The target is a MoaD/ThiS family protein from a Spirochaetota bacterium.

Target sequence: MQDLIKVYIELCGLSGYFSGETRISIRVSRNLASAVQEIRDLLQEKQIKTPYIMYVNDIFVQKISLDEGCTVSKGDVFKIMPVFSGG

Starting nanobody, numbered sequentially along the chain: QVQLQESGGGSVQAGGSLTLSCAASGYTDSIVVTGWFRQAPGKENEGVAAIILSDGITTYADSVKGRFTISRDNAKDTVYLRMNSLKPEDTAIYYCASIGPELRSEKLYKYWGQGTQVTVSS

Here is the predicted structure of the unmutated complex.
Amino acid sequence: MQDLIKVYIELCGLSGYFSGETRISIRVSRNLASAVQEIRDLLQEKQIKTPYIMYVNDIFVQKISLDEGCTVSKGDVFKIMPVFSGG
Amino acid sequence: QVQLQESGGGSVQAGGSLTLSCAASGYTDSIVVTGWFRQAPGKENEGVAAIILSDGITTYADSVKGRFTISRDNAKDTVYLRMNSLKPEDTAIYYCASIGPELRSEKLYKYWGQGTQVTVSS
Repeated sequence: MQDLIKVYIELCGLSGYFSGETRISIRVSRNLASAVQEIRDLLQEKQIKTPYIMYVNDIFVQKISLDEGCTVSKGDVFKIMPVFSGG
Repeated sequence: QVQLQESGGGSVQAGGSLTLSCAASGYTDSIVVTGWFRQAPGKENEGVAAIILSDGITTYADSVKGRFTISRDNAKDTVYLRMNSLKPEDTAIYYCASIGPELRSEKLYKYWGQGTQVTVSS
């Protein structure tokens, strides 16, 4: 039995890769480090090449320890922020 | 809180080079990304280059790719923009700006320097 947790991804400036949607939902592992990697894998599958940073509930993911003690809660919001749109 | 100070601006002929520095002070351990932006007279502010300080991943505007290089010296809390093959259209005030660890508003870049002028004559 897998306990996948429903979370949201907010796509700041990247909605074109997701049919114009600015927020999507997915199911991820309960372990935070695993969930972050699963989301990175999704973004790579969508061929997003621009550098981005990720926030979980408005906190930069690298400032949240990615060890095995950190978990995902239902309804957590992962914000994907390109570092800037090249213009 | 963080303070940023740019330096290294000046005048140069087309084809020339300049290196800009962005020195950070205050609570510098909080800085996630440092970027360079520029504003030419009568134009909107535009992103030039950025570096994610934790892993060194960089990005560049298309107009500067291959000519500009952003780098960091974390021991000195300083980020550099080396600008080669400068063109008159690179003339602008250049600002460094930083992203913190918490997203407090819709503005991603919270801290800004005062700017340094770069003038490229043909």

All structures and binding outcomes here are predictions from a model, and none is a measurement.

## Variant 1: K107E

The substitution K107E reverses a charge in the binder's CDR3, where Lys107 makes no steady contact with the target. Predicted affinity is essentially unchanged, and the starting design remains the incumbent, the best design so far. Glu107 also finds no lasting partner, which probably explains why its charge matters so little.

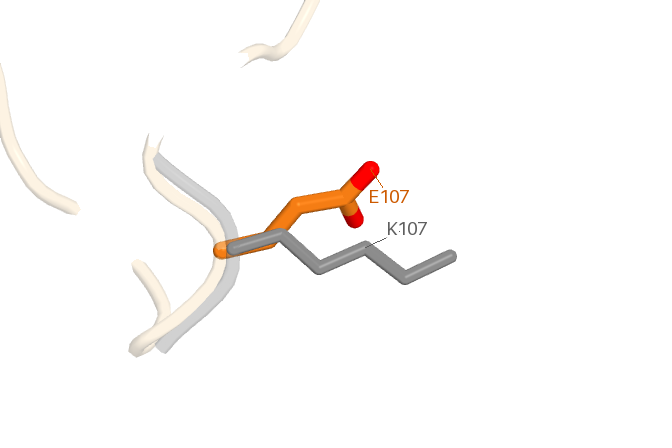
K107E has no target residue near enough to draw; close-ups show the old side chain in gray, the new one in orange and target residues in blue. Only one of the repeated predictions is pictured each time, with dashes for its possible hydrogen bonds; the text goes by what most predictions agree on, which may be fewer bonds.

## Variant 2: T59A

In CDR2, Thr59 rests against the target's loop residues Pro51, Val83 and Phe84, and T59A trims it to a methyl group. The variant is level with the incumbent by the score and is not kept. Ala59 gives up Val83 but still reaches Pro51 and Phe84, so the threonine's extra atoms appear dispensable.

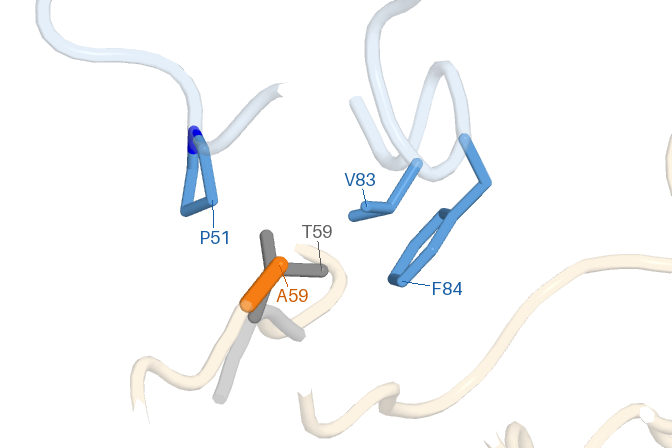
T59A is shown with target Pro51, Val83 and Phe84.

## Variant 3: P101I

P101I replaces Pro101 of CDR3, which lies against target Lys63 and forms a main-chain hydrogen bond with the backbone of target Phe60. The variant is expected to bind about as well as the incumbent, which stays. Ile101 preserves both interactions, although CDR2 loses some contact with target Val83 and Pro51. The proline ring does not seem necessary for this backbone pairing.

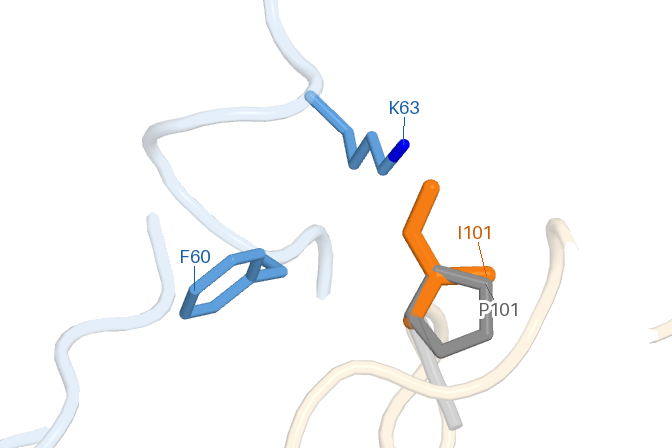
P101I is shown with target Phe60 and Lys63.

## Variant 4: Y109M

Tyr109 in CDR3 donates a hydrogen bond to the backbone of target Val83, and Y109M exchanges it for a flexible, nonpolar side chain. Predicted affinity falls sharply, and the substitution is discarded. The model cannot place this variant on the target with confidence, so its contacts are unknown. Methionine lacks the hydroxyl group, and loss of the hydrogen bond is a plausible cause.

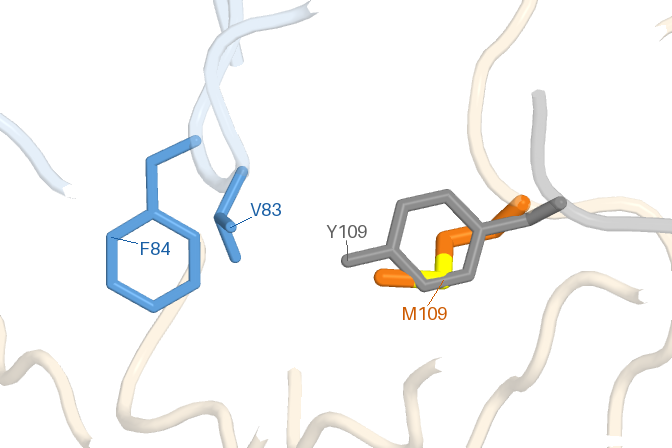
Y109M is shown with target Val83 and Phe84.

## Variant 5: P101D

P101D puts a negative charge in place of the binder's Pro101, which touches target Lys63 and pairs with the Phe60 backbone. This variant is superior by the score and becomes the incumbent. Asp101 retains both contacts and adds a salt bridge to Lys63, on a target helix. Since uncharged isoleucine brought no gain here, charge complementarity is the likely benefit.

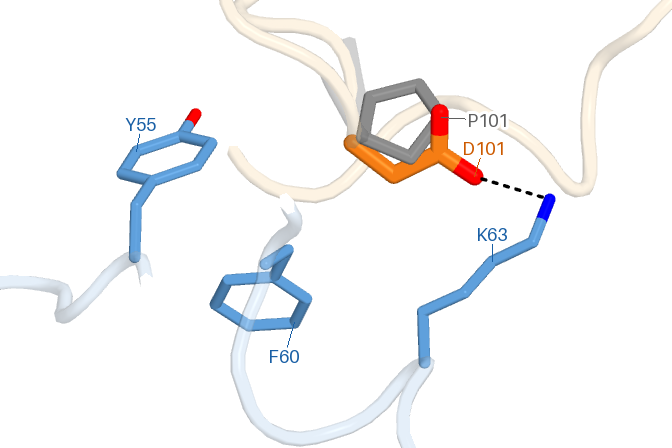
P101D is shown with target Tyr55, Phe60 and Lys63.

## Variant 6: L103H

Leu103 of CDR3 packs against target Tyr55, Asp58 and Lys79, and its backbone hydrogen-bonds to that of Asp58. With L103H, predicted affinity holds steady, so leucine stays. His103 keeps the backbone bond and the Tyr55 contact, reaches Met81 and hydrogen-bonds to Lys79. It no longer packs against Asp58, which binder Arg104 now touches. The cost of partly burying a polar ring may offset the new interactions.

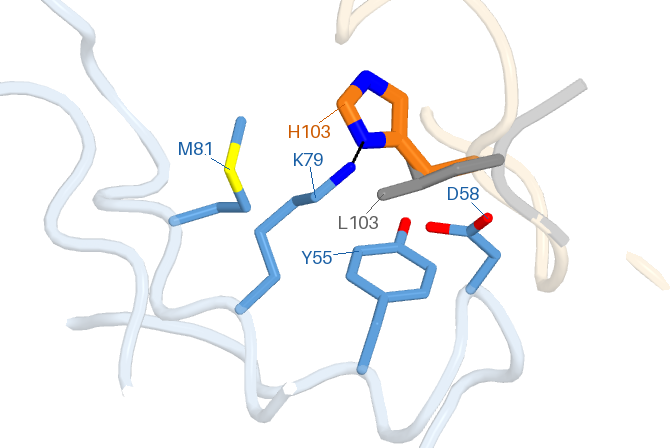
L103H is shown with target Tyr55, Asp58, Lys79 and Met81.

## Variant 7: V32F

V32F enlarges Val32 in CDR1, which in the incumbent touches target Phe60. The result is expected to be a weaker binder and is dropped. Phe32 contacts more of the target, adding Tyr55 and Lys63, but two backbone hydrogen bonds disappear: binder Asp101 to target Phe60, and binder Leu103 to target Asp58. The bulky ring probably pushes CDR3 out of alignment with this target loop.

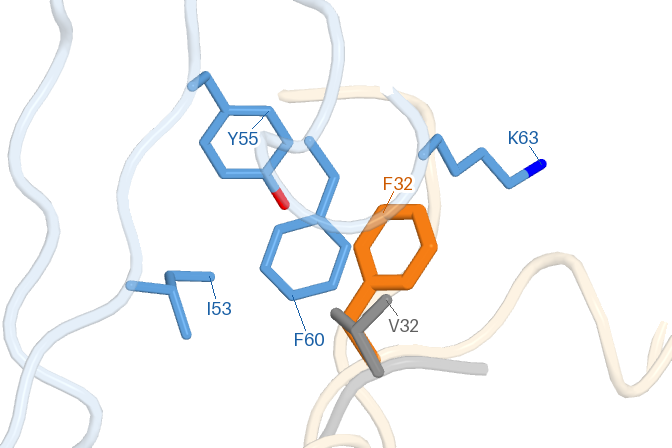
V32F is shown with target Ile53, Tyr55, Phe60 and Lys63.

## Variant 8: A50V

Ala50 in CDR2 meets target Val83 and Phe84, and A50V adds two methyl groups to it. The score does not separate the variant from the incumbent, and alanine is retained. Val50 touches the same two residues, while binder Ile52 and Thr59 lose contact with Val83. The added bulk seems to redistribute the packing without improving it.

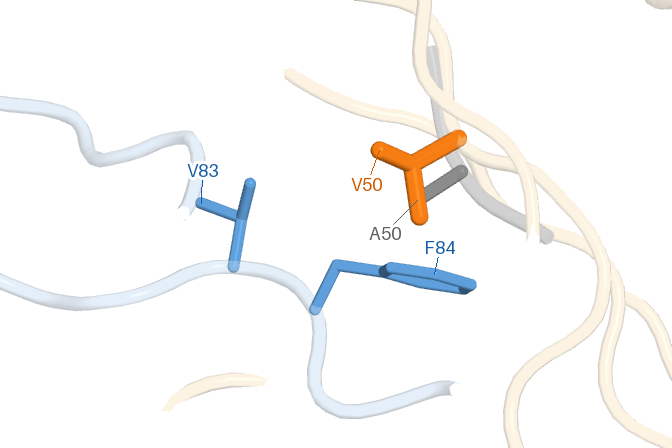
A50V is shown with target Val83 and Phe84.

## Variant 9: V33I

V33I lengthens Val33 of CDR1, which contacts both Ile53, on a target strand, and target Val83. Predicted affinity falls, so the incumbent stands. Ile33 keeps only Ile53. Binder Ile52 separates from both target residues and Thr59 from Val83, although Leu103 gains target Met81. This hydrophobic cluster appears to fit so closely that one extra carbon disturbs the neighbors.

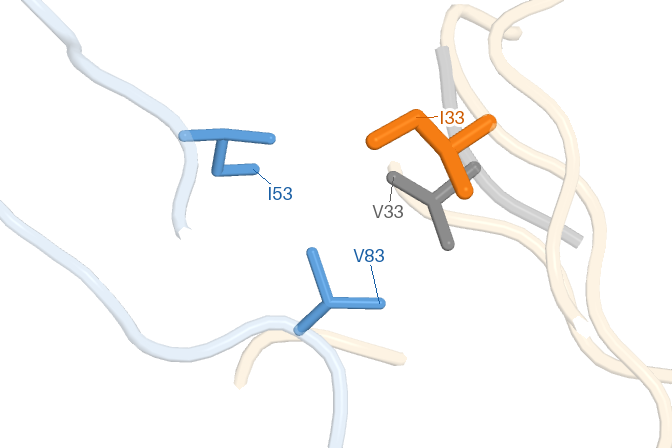
V33I is shown with target Ile53 and Val83.

## Variant 10: I52Y

Ile52 in CDR2 also packs against target Ile53 and Val83, and I52Y replaces it with a large, polar aromatic residue. The variant is inferior by the score and is set aside. The new tyrosine hydrogen-bonds to the backbone of the target's own Tyr52 but abandons both hydrophobic contacts, and binder Thr59 loses Val83. That bond, even with new CDR3 contacts to target Met81 and Tyr55, apparently cannot make up for the lost packing.

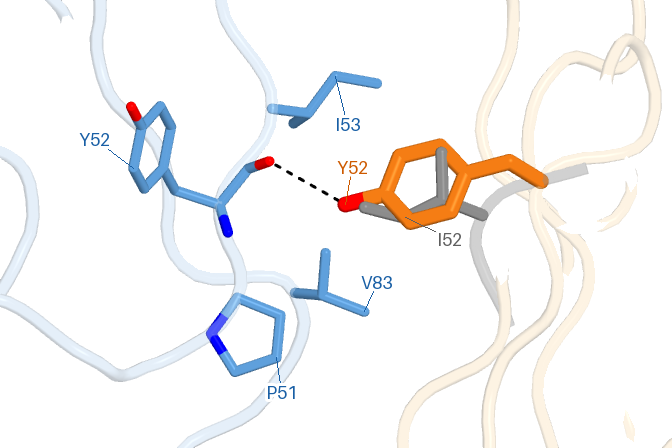
I52Y is shown with target Pro51, Tyr52, Ile53 and Val83.

## Variant 11: L108V

L108V shortens Leu108 in CDR3, whose partner is Met81 on a target strand. No clear change in affinity is predicted, and the incumbent is unaltered. Val108 still reaches Met81 and also touches target Gly86, while binder Leu103 picks up Met81. Either aliphatic side chain seems adequate to cover the methionine.

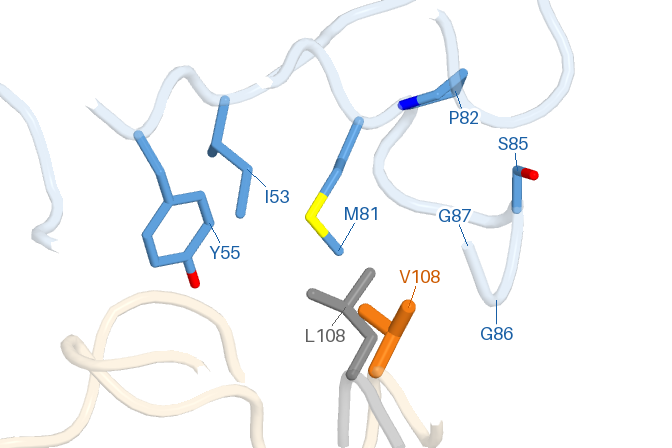
L108V is shown with nearby target residues including Ile53, Tyr55, Met81 and Gly86.

## Variant 12: T59V

T59V swaps a hydroxyl for a methyl on binder Thr59, which lies against target Pro51, Val83 and Phe84. By the score the two designs are comparable, and threonine stays. Val59 has nearly the same shape and makes the same contacts. Together with the alanine variant, this suggests that the site accepts small residues and has no need of the hydroxyl.

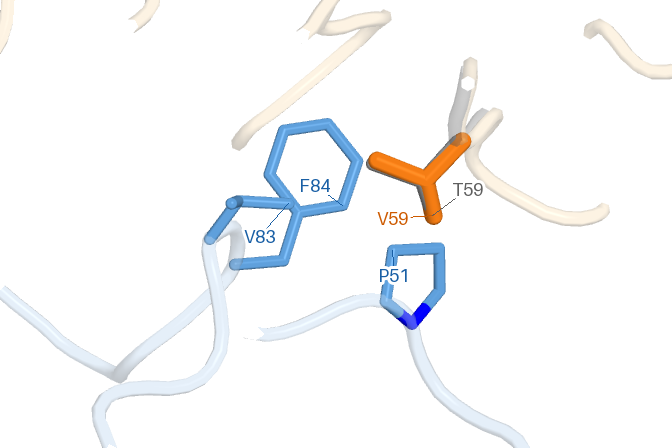
T59V is shown with target Pro51, Val83 and Phe84.

## Variant 13: L103F

L103F introduces an aromatic ring at binder Leu103, which contacts target Tyr55, Asp58 and Lys79. The variant is expected to be a stronger binder and takes over as the incumbent, carrying Asp101 with it. Phe103 keeps all those contacts and the backbone bond to Asp58, and extends to Met81. Histidine also reached Met81, without benefit, so the gain probably depends on covering this surface with a larger, nonpolar ring.

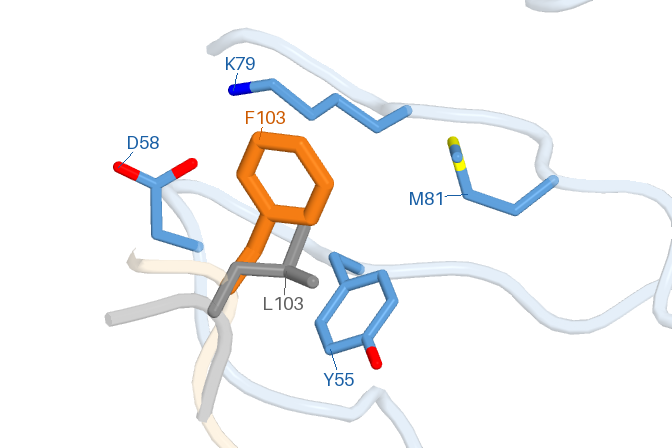
L103F is shown with target Tyr55, Asp58, Lys79 and Met81.

## Variant 14: E102T

Glu102 in CDR3 leans against target Ile59, and E102T makes it shorter and uncharged. Predicted affinity is much the same, so the substitution is not adopted. Thr102 only grazes target Tyr55, Asp58 and Ile59. The glutamate appears to contribute little on balance.

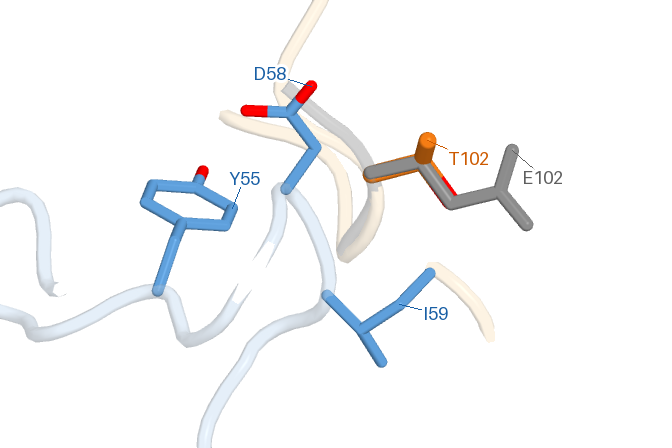
E102T is shown with target Tyr55, Asp58 and Ile59.

## Variant 15: Y109M

Y109M is now made in the incumbent bearing Asp101 and Phe103, where Tyr109 both packs against target Val83 and hydrogen-bonds to its backbone. The variant is inferior by the score, and tyrosine is retained. Met109 makes only glancing contact with Val83, and binder Ile99 loses target Ile53. The penalty is smaller than before, perhaps because the altered CDR3 helps hold the complex together, but tyrosine is preferred in both backgrounds.

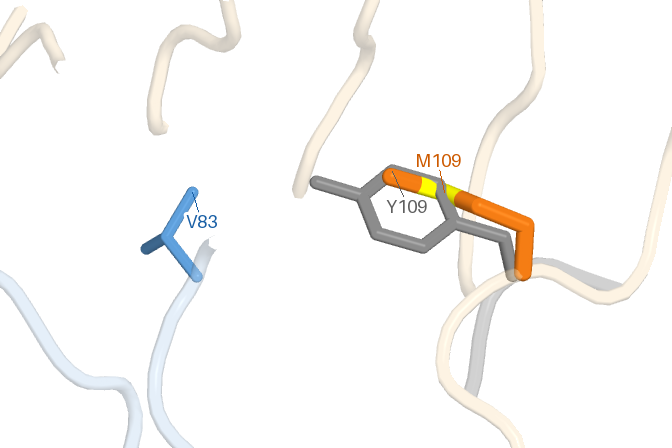
Y109M is shown with target Val83.

## Variant 16: E102R

E102R reverses the charge of binder Glu102, whose contact is target Ile59. Predicted affinity rises, and this variant becomes the incumbent. Arg102 likewise rests on Ile59, while binder Tyr109 loses its packing against Val83, so the contacts do not explain the gain. Removing the negative charge with threonine did not help. A positive charge may suit nearby target Asp58, though no salt bridge is seen.

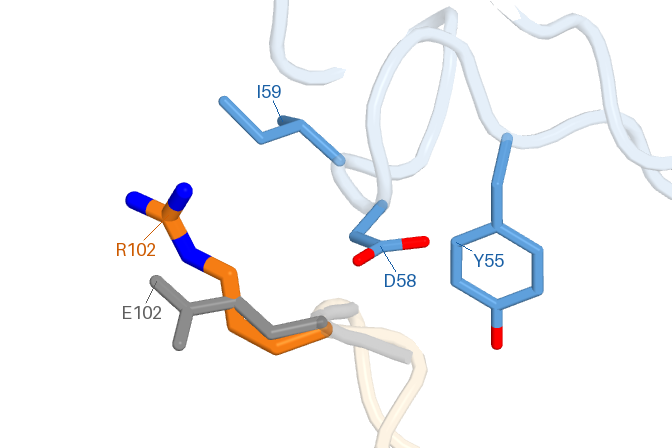
E102R is shown with target Tyr55, Asp58 and Ile59.

## Variant 17: D101P

D101P restores the original proline in CDR3. In the incumbent, Asp101 pairs with the backbone of target Phe60 and touches Lys63, though now without a salt bridge. The reversion is expected to be a weaker binder and is rejected. Pro101 makes the same two contacts, while binder Val33 loses target Val83. Attraction between aspartate and Lys63 may therefore help even without a close ion pair.

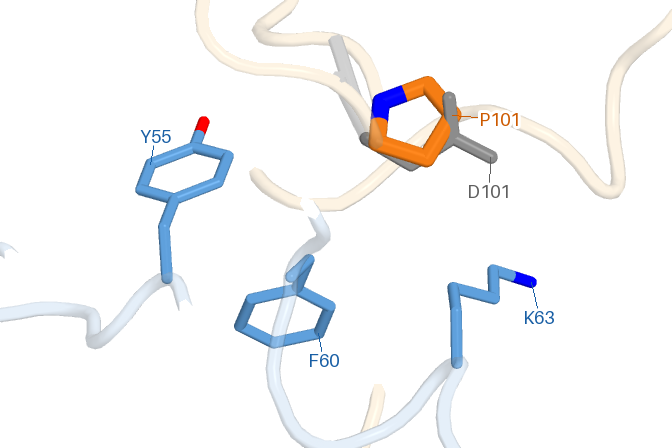
D101P is shown with target Tyr55, Phe60 and Lys63.

## What the target wants

The best design is variant 16, which combines P101D, E102R and L103F. Its predicted affinity is far above that of the starting nanobody, and its interface is modelled with moderate confidence.

Final sequence: QVQLQESGGGSVQAGGSLTLSCAASGYTDSIVVTGWFRQAPGKENEGVAAIILSDGITTYADSVKGRFTISRDNAKDTVYLRMNSLKPEDTAIYYCASIGDRFRSEKLYKYWGQGTQVTVSS

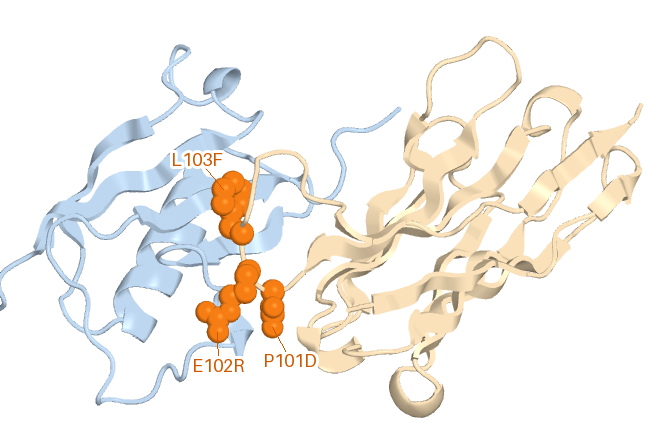
The final complex is shown with the target in pale blue, the binder in pale orange and the side chains that differ from the start as orange spheres.

The predictions favor a CDR3 whose backbone pairs with target Asp58 and Phe60 through binder positions 103 and 101. Along that stretch they prefer aspartate at 101 beside target Lys63, arginine at 102 over Ile59, and phenylalanine at 103 across Tyr55, Asp58, Lys79 and Met81. They also favor tyrosine at binder position 109, hydrogen-bonded to the backbone of target Val83.

The hydrophobic patch formed by target Ile53 and Val83 is best served in the models by the compact aliphatic pair Val33 and Ile52 of the binder, with Val32 nearby against target Phe60. Binder positions 50, 59 and 108 tolerate the small or aliphatic replacements tried, and 107 tolerates a charge reversal. The predictions argue against replacing Tyr109 with methionine and against adding bulk at binder positions 32, 33 and 52, where new contacts come at the expense of existing packing or backbone hydrogen bonds.